# Mutating a minibinder against an L,D-TPase domain protein

The target was an L,D-TPase catalytic domain-containing protein from Cyanobacteriota.

Target sequence: MQSWIRCSRICTGAVLIMAALVSWLPPTTADPTSATASAASVNNNSITIAQQTSQPRRIEIDLSEQRLRAWEGEEIVYSFRISTGKRLTPTPTGKFRINSKYRTDRMRGRGYDIPDVPYTMYFHRGYAIHGAYWHNRFGTPVSHGCVNLPVKQARKLYNWSSVGTLVVVRR

Starting binder: QEEEDEEELEFLSELAEILLDPDVSEATSRRIRRYIRRRIRSRNPSDDLLEMYYDLMFLIADKYGAEFFALPDDEDDRRRQ

Predicted complex (target, then binder):
């Protein structure tokens, strides 16, 4: 799949491979303690619980940096480049929680009607974190207020998050 | 199920080659888009298929512009309300 796309000419968003590489680099810093903890899940007898005492999960969105970080306790699990709302249609700041999730969704608003939006996680009114298949301008605020991710990264976040996951949007 | 997904992935690779051809007609690209959108909206495709469907949708959007998806109808303007 990726290989045939890679062989073709890359258009405006063709830095997909470069962005994908940055996105595919381990989002977790290879801290020996966190890497060791993830490997321990096999030993069940007295310690099945390393994962059962799960660390609190939160999503942190930095509007000025155009970056989303997924945290488990004090560890970053994911760090993704995003695209949030434009100046005149800003993404709201504050603390929110994911209230609904859809593998595919239709998003309509003023001046747009986008079908089949993948991996949508609503966190406040009509604002959501989701995949965006129609552009690759991640790192630049171009949306109508939602938080856009590349589709593959949106899938990772979607599978990791739950309804009730804290979403902090800050500048 | 996995065999059917593999056959579909191979077919989608062929569609990608068609879309990457600079001489592909807009009519052909519209037929491909219609097929992909129908498959996305059918039953829960596997994540691998869904990714490939969206990769193809991006190729179409890159060729014809993001505004190509501003309309609700995959036939574009056939049924405006």
């Amino acid at each position: 799949m990726q290989s045939w796309i890679r062989c073709s000419r890359i258009c405006t968003g063709a830095v997909l491979i470069m962005a994908a590489l940055v996105s595919w680099l381990p989002p977790t810093t290879a801290d020996p303690t966190s890497a060791t903890a993830s490997a321990a899940s096999v030993n069940n007898n007295s310690i099945t619980i390393a994962q059962q005492t799960s660390q609190p999960r939160r999503i942190e969105i930095d509007l000025s940096e155009q970056r989303l970080r997924a945290w488990e306790g004090e560890e970053i699990v994911y760090s993704f480049r995003i695209s949030t709302g434009k100046r005149l249609t800003p993404t709201p700041t504050g603390k929110f929680r994911i209230n609904s999730k859809y593998r595919t969704d239709r998003m309509r608003g003023r001046g747009y009607d986008i079908p089949d939006v993948p991996y949508t996680m609503y966190f406040h009114r009509g604002y959501a974190i989701h995949g965006a298949y129609w552009h690759n301008r991640f790192g630049t605020p171009v949306s109508h207020g939602c938080v856009n991710l590349p589709v593959k990264q949106a899938r990772k976040l979607y599978n990791w998050s739950s309804v009730g996951t804290l979403v902090v949007v800050r500048r | 199920q996995e065999e059917e997904d593999e056959e579909e992935l191979e077919f989608l690779s062929e569609l990608a080659e068609i879309l990457l051809d600079p001489d592909v007609s807009e009519a052909t690209s519209r037929r491909i888009r219609r097929y992909i959108r129908r498959r996305i909206r059918s039953r829960n495709p596997s994540d691998d298929l869904l990714e490939m469907y969206y990769d193809l949708m991006f190729l179409i959007a890159d060729k014809y512009g993001a505004e190509f998806f501003a309309l609700p109808d995959d036939e574009d303007d056939r049924r405006r309300q």

Every structure here, and every gain, loss or tie, was computed rather than measured.

## P to Y at position 72

The first variant put tyrosine in place of a binder loop proline that had no lasting contact with the target. It scored level with the starting design, which remained our baseline, the design to beat. The tyrosine found no partner either. The binder shifted and formed salt bridges to the target's K152 and R155, with no net benefit.

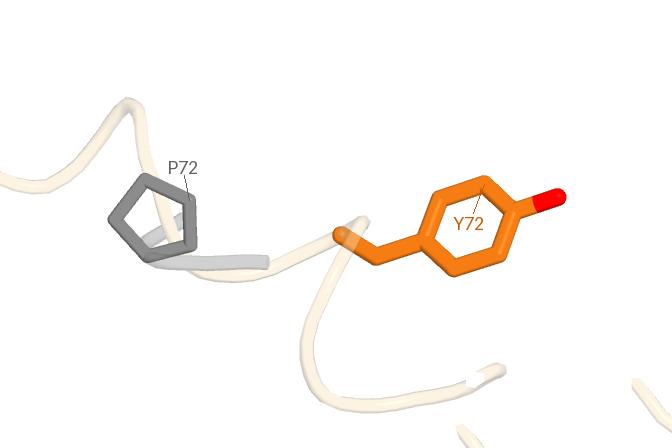
P to Y at position 72, overlaid, with no target residue near enough to draw; close-ups show old side chains in gray, new ones in orange and target residues in blue. Throughout, dashed lines are the polar contacts of just the one model drawn; some don't hold up in repeat predictions, and the text doesn't count them.

## D to E at position 55

In the binder's third helix, D55 had no regular target partner. Lengthening it to glutamate was predicted to be harmless, and the baseline stood. E55 kept the charge and likewise made no stable contact, which probably explains the tie.

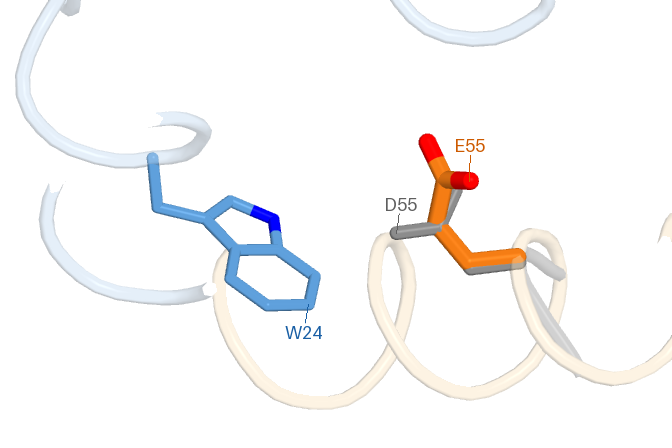
D to E at position 55, overlaid near the target's W24.

## A to P at position 16 and I to H at position 40

The binder's A16, in helix 1, had no stable target contact, while I40, in helix 2, grazed the target's T104 and D116. This variant scored below the baseline and could not be placed reliably on the target. Proline may have disrupted the helix, but we cannot separate its effect from the histidine's.

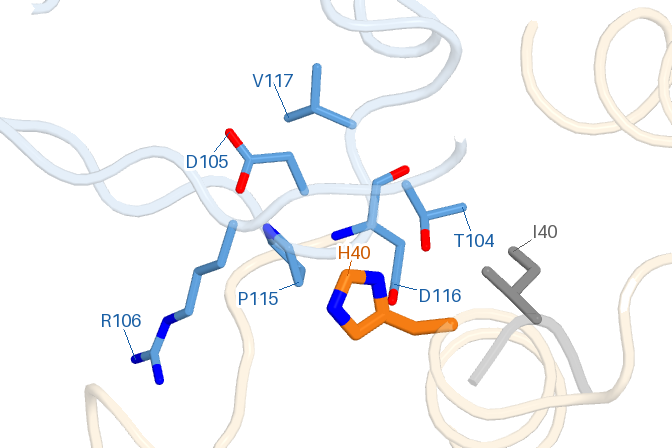
I to H at position 40, laid onto the earlier pose near the target's T104, P115 and D116.

## D to F at position 55 and F to Y at position 69

Here the unpartnered D55 changed along with the binder's loop residue F69, which rested against the target's Y133. The variant roughly tied with the baseline and was not kept. F55 reached the target's L21 and W24, and Y69 lay against its P115. Contacts elsewhere came and went, so gains may have offset losses.

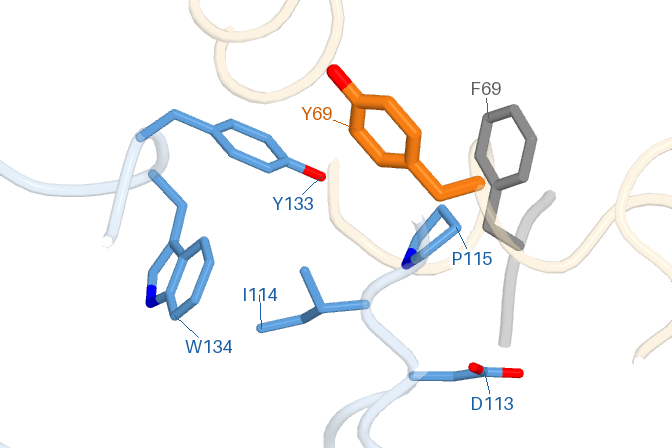
F to Y at position 69, with the target's P115, Y133 and W134.

## D to Q at position 47 and E to R at position 51

These two acids on binder helix 3 lay against the target's R155 and K152, respectively. Replacing them was predicted to be harmful, and no dependable binding arrangement emerged. Neutralizing one negative charge and reversing the other probably made a poor match for this positive patch.

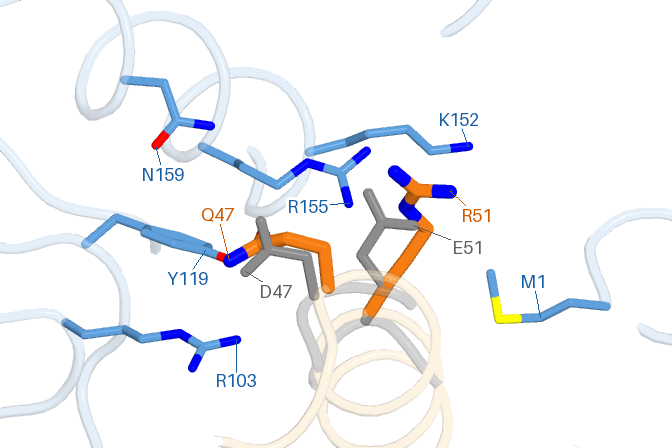
D to Q at position 47 and E to R at position 51, laid onto the earlier pose near the target's R103, K152 and R155.

## R to K at position 37 and P to R at position 72

R37, in binder helix 2, leaned on the target's P115, while P72 had no partner. The score hardly moved, so the baseline stayed. K37 only brushed the target's P115 and D116, and R72 remained free. Perhaps the old contact mattered little, or new ones compensated, such as a salt bridge from binder D48 to target R155.

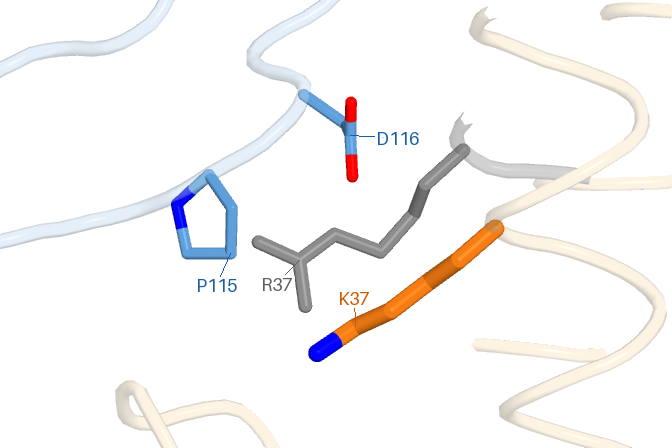
R to K at position 37, with the target's P115 and D116.

## M to Y at position 57

The methionine, in binder helix 3, sat against the target's Y133. With tyrosine there, the variant scored far above the baseline and replaced it.

What did tyrosine add? It kept the contact with Y133 while also touching and hydrogen bonding to the target's D116. A ring tipped with a hydroxyl seems well suited to a site with both an aromatic and an acidic neighbor. The binder also shifted, so that its D47 hydrogen bonded to target N159 and its D48 formed a salt bridge with target R155, which may have contributed.

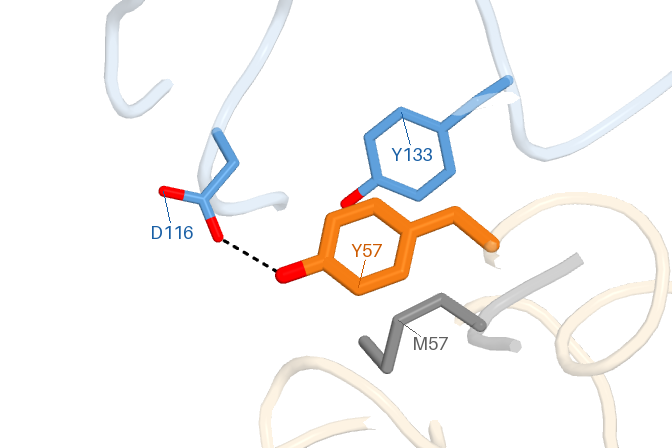
M to Y at position 57, with the target's D116 and Y133.

## D to E at position 47 and F to S at position 69

In the new baseline, binder D47 made salt bridges to the target's R103 and R155 and hydrogen bonds to its Y119 and N159. Binder F69 covered target P115 and Y133. The double mutation was far inferior by the score and left the binder's placement uncertain. A longer acid may have misfit the polar network, serine may have been too small to replace the ring, or both.

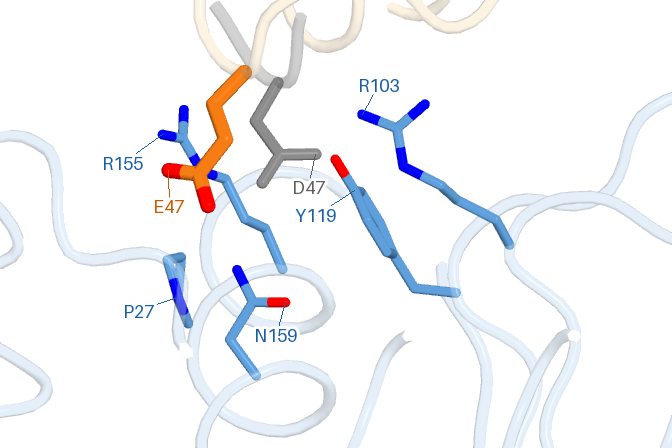
D to E at position 47, laid onto the earlier pose among the target's R103, Y119, R155 and N159.

## N to E at position 44

The binder's loop residue N44 made glancing contact with the target's R103. Glutamate there scored below the baseline. You might have expected a salt bridge, but E44 held no target residue in the shifted complex. A nearby opposite charge was apparently not enough.

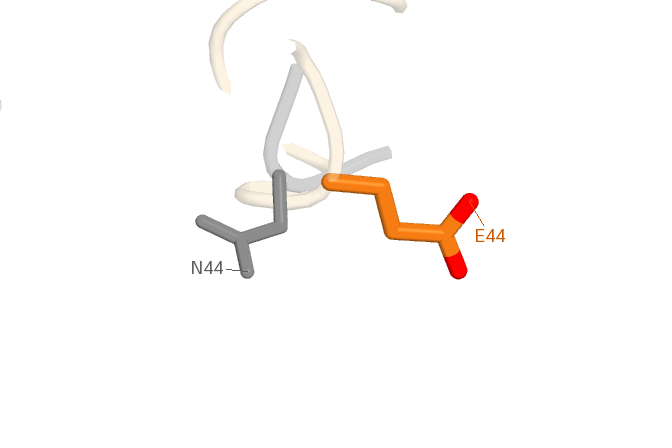
N to E at position 44, overlaid, with no target residue close enough to draw.

## L to S at position 50

L50, on binder helix 3, nestled against the target's Y119. Serine was predicted to be very harmful. It only skimmed target R103 and Y119, while binder P45 lost its bond to R103 and binder D47 lost its bonds to both. A bulky nonpolar side chain here probably supported the surrounding polar contacts.

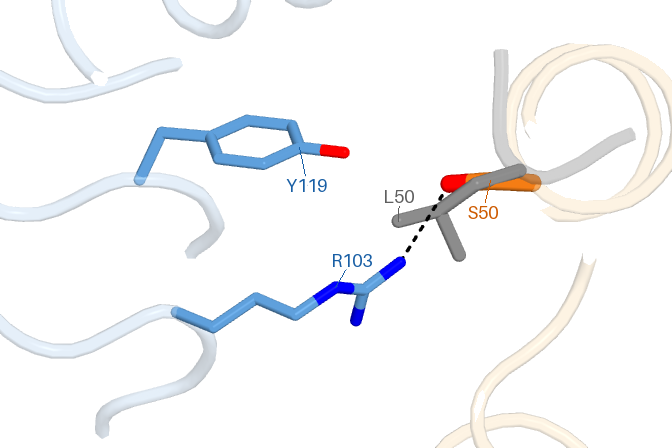
L to S at position 50, with the target's R103 and Y119.

## L to M at position 50 and E to D at position 51

The same leucine now changed together with binder E51, which touched the target's K152 and formed a salt bridge with its R155. This variant was superior by the score and became the baseline, carrying Y57 with it.

M50 lay against target R103, and D51 kept the glutamate's partners. Binder D47 and D48 lost their salt bridges to target R155, so the contacts alone do not explain the gain. Flexible methionine and a shorter acid may have let the helix settle better, though neither was tested alone.

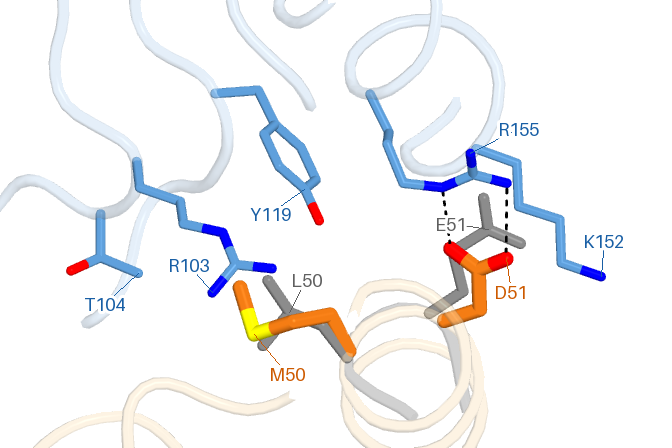
L to M at position 50 and E to D at position 51, with the target's R103, Y119, K152 and R155.

## A to V at position 61

Farther along binder helix 3, A61 met the target's W134. Valine scored below the baseline. It still touched W134, but the binder moved. Its branched side chain may have been too bulky here, or less comfortable in a helix.

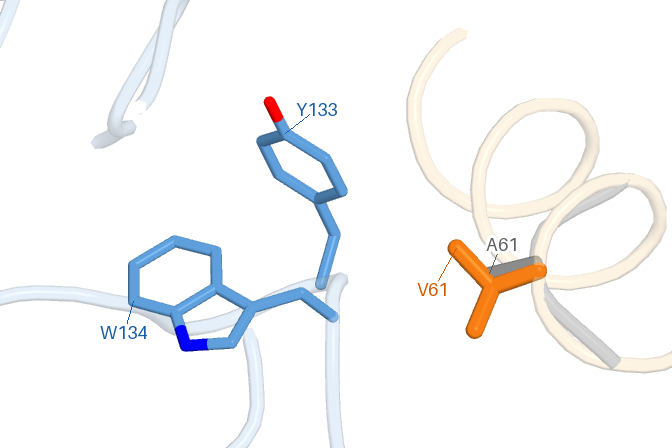
A to V at position 61, overlaid beside the target's Y133 and W134.

## D to E at position 51 and Y to W at position 57

Binder D51 engaged target K152 and R155, while binder Y57 spanned target D116 and Y133. Mutating both put the variant far below the baseline. E51 kept the salt bridge, and W57 touched both of tyrosine's partners but lacked the hydrogen bond to D116. That loss is a plausible cause, although the longer acid may have shared the blame.

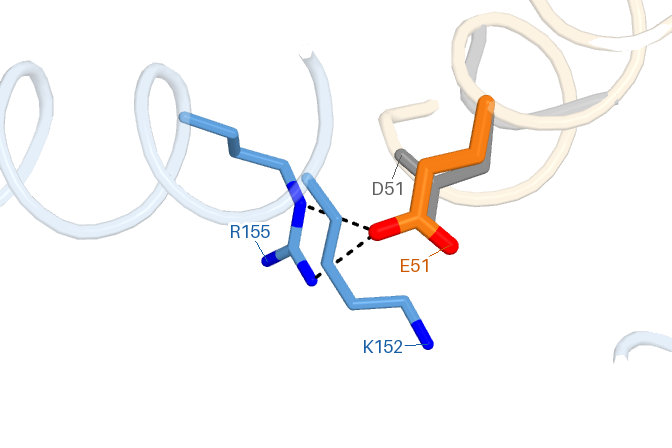
D to E at position 51, overlaid beside the target's K152 and R155.

## P to F at position 45 and A to G at position 70

Both mutations fell in binder loops, where the backbone of P45 hydrogen bonded to target R103 and A70 just reached target D113. The pair was predicted to be strongly harmful. F45 merely grazed R103, and binder D47 traded its bonds to target R103 and N159 for a salt bridge to R155. Proline's rigidity may have organized this corner, and glycine may have loosened the other loop.

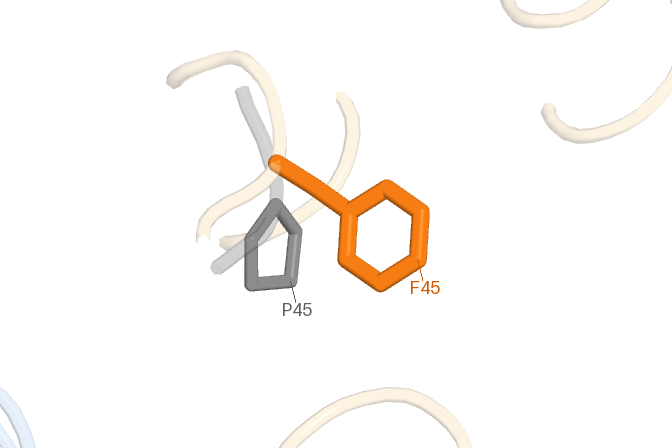
P to F at position 45, overlaid, with no target residue within drawing range.

## R to S at position 41 and F to Y at position 58

R41, in binder helix 2, formed a salt bridge with target D116, and F58, in helix 3, touched target N136. The variant scored about even with the baseline and was not carried forward. S41 lost contact, while Y58 added a hydrogen bond to N136. The effects may have cancelled, or both may have been small.

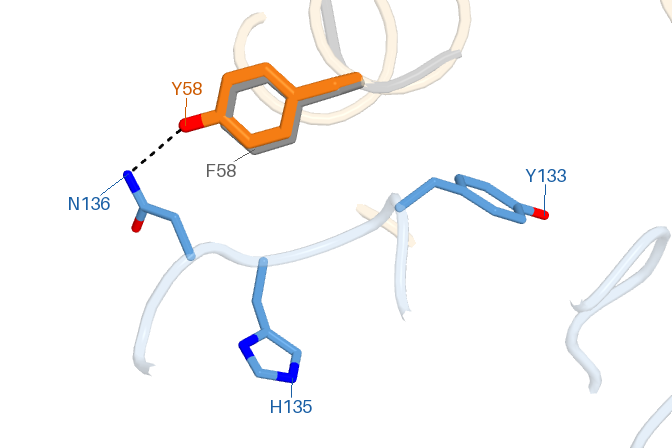
F to Y at position 58, overlaid near the target's Y133, H135 and N136.

## M to L at position 50 and Y to M at position 57

This variant restored two starting residues, replacing M50, which touched target R103, and Y57, which touched target D116 and Y133. By the score it was far inferior. L50 made only faint contact with target R103 and Y119, and M57 retained Y133 but not D116. That fit the earlier evidence for tyrosine, though position 50 may also have mattered.

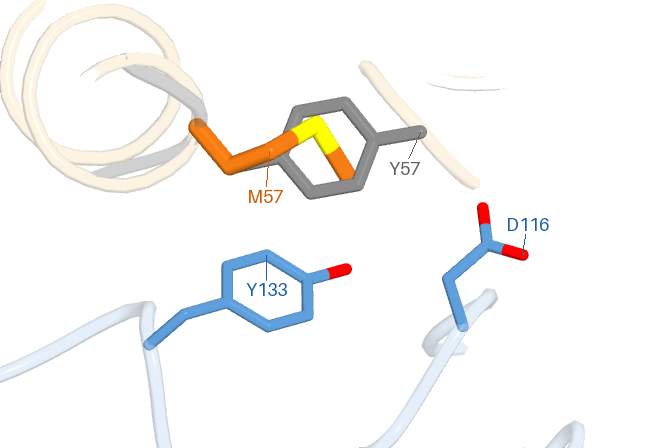
Y to M at position 57, overlaid beside the target's D116 and Y133.

## Y to H at position 54 and F to V at position 58

Y54, on binder helix 3, hydrogen bonded to the backbone of target D116 and sat among target P118, Y133 and V151. Binder F58 adjoined target N136. The variant scored below the baseline. H54 still reached P118 and V151 but lost the hydrogen bond, V58 moved onto Y133, and binder A61 left target W134. The smaller side chains probably filled this surface less well.

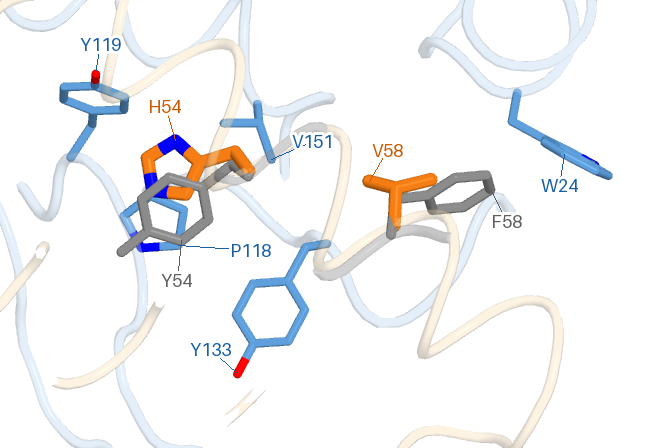
Y to H at position 54 and F to V at position 58, overlaid near the target's P118, Y119, Y133 and V151.

## E to I at position 67 and F to Y at position 69

In the binder's loop, E67 had no consistent partner, and F69 lay across target P115 and Y133. These mutations were predicted to be harmful. I67 found no contact, and Y69 gave up both partners for a light touch on target D113. Lost packing may explain the drop, but Y69 had been tolerated in an earlier pairing, so context or the isoleucine could have mattered.

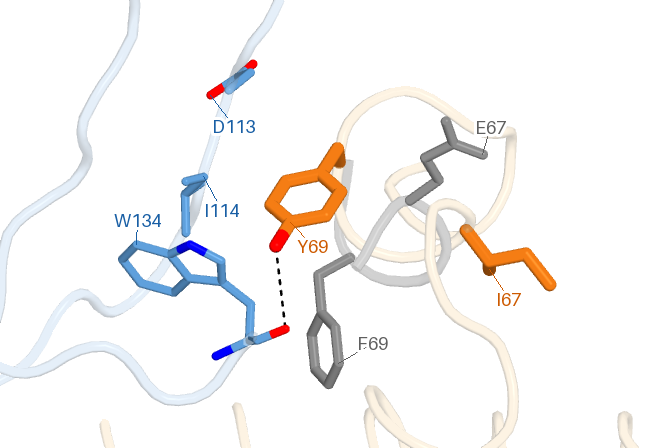
E to I at position 67 and F to Y at position 69, overlaid near the target's D113, I114 and W134.

## The resulting design and what the predictions favored

The best design scored far above the start and had a confidently predicted interface. It carried L to M at position 50, E to D at position 51 and M to Y at position 57.

Final binder: QEEEDEEELEFLSELAEILLDPDVSEATSRRIRRYIRRRIRSRNPSDDLMDMYYDLYFLIADKYGAEFFALPDDEDDRRRQ

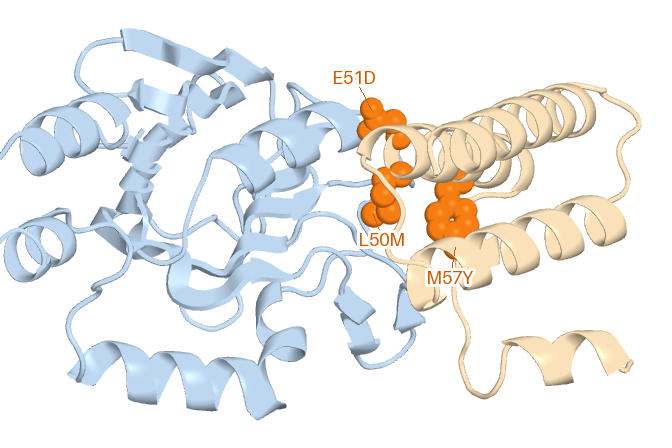
The final complex, with the target pale blue, the binder pale orange and the mutated side chains as orange spheres.

So what did this target want? The predictions favored a helix presenting tyrosines at binder positions 54 and 57, with rings against target Y133 and hydrogen bonds to target D116. Tyrosine at 57 was the only mutation predicted to help on its own.

Toward the target's positive R103, K152 and R155, they favored aspartates at binder positions 47 and 51, a sizable nonpolar residue such as methionine at 50, and the loop's original N44 and P45. Near target W134 and P115, they favored a small alanine at binder position 61 and phenylalanine at 69. The evidence for 45, 47, 51, 54 and 69 came only from paired mutations and was less certain.

Single mutations argued against glutamate at 44, serine at 50 and valine at 61. Paired ones cautioned against stripping the acids from 47 and 51 or giving up either tyrosine's hydrogen bond.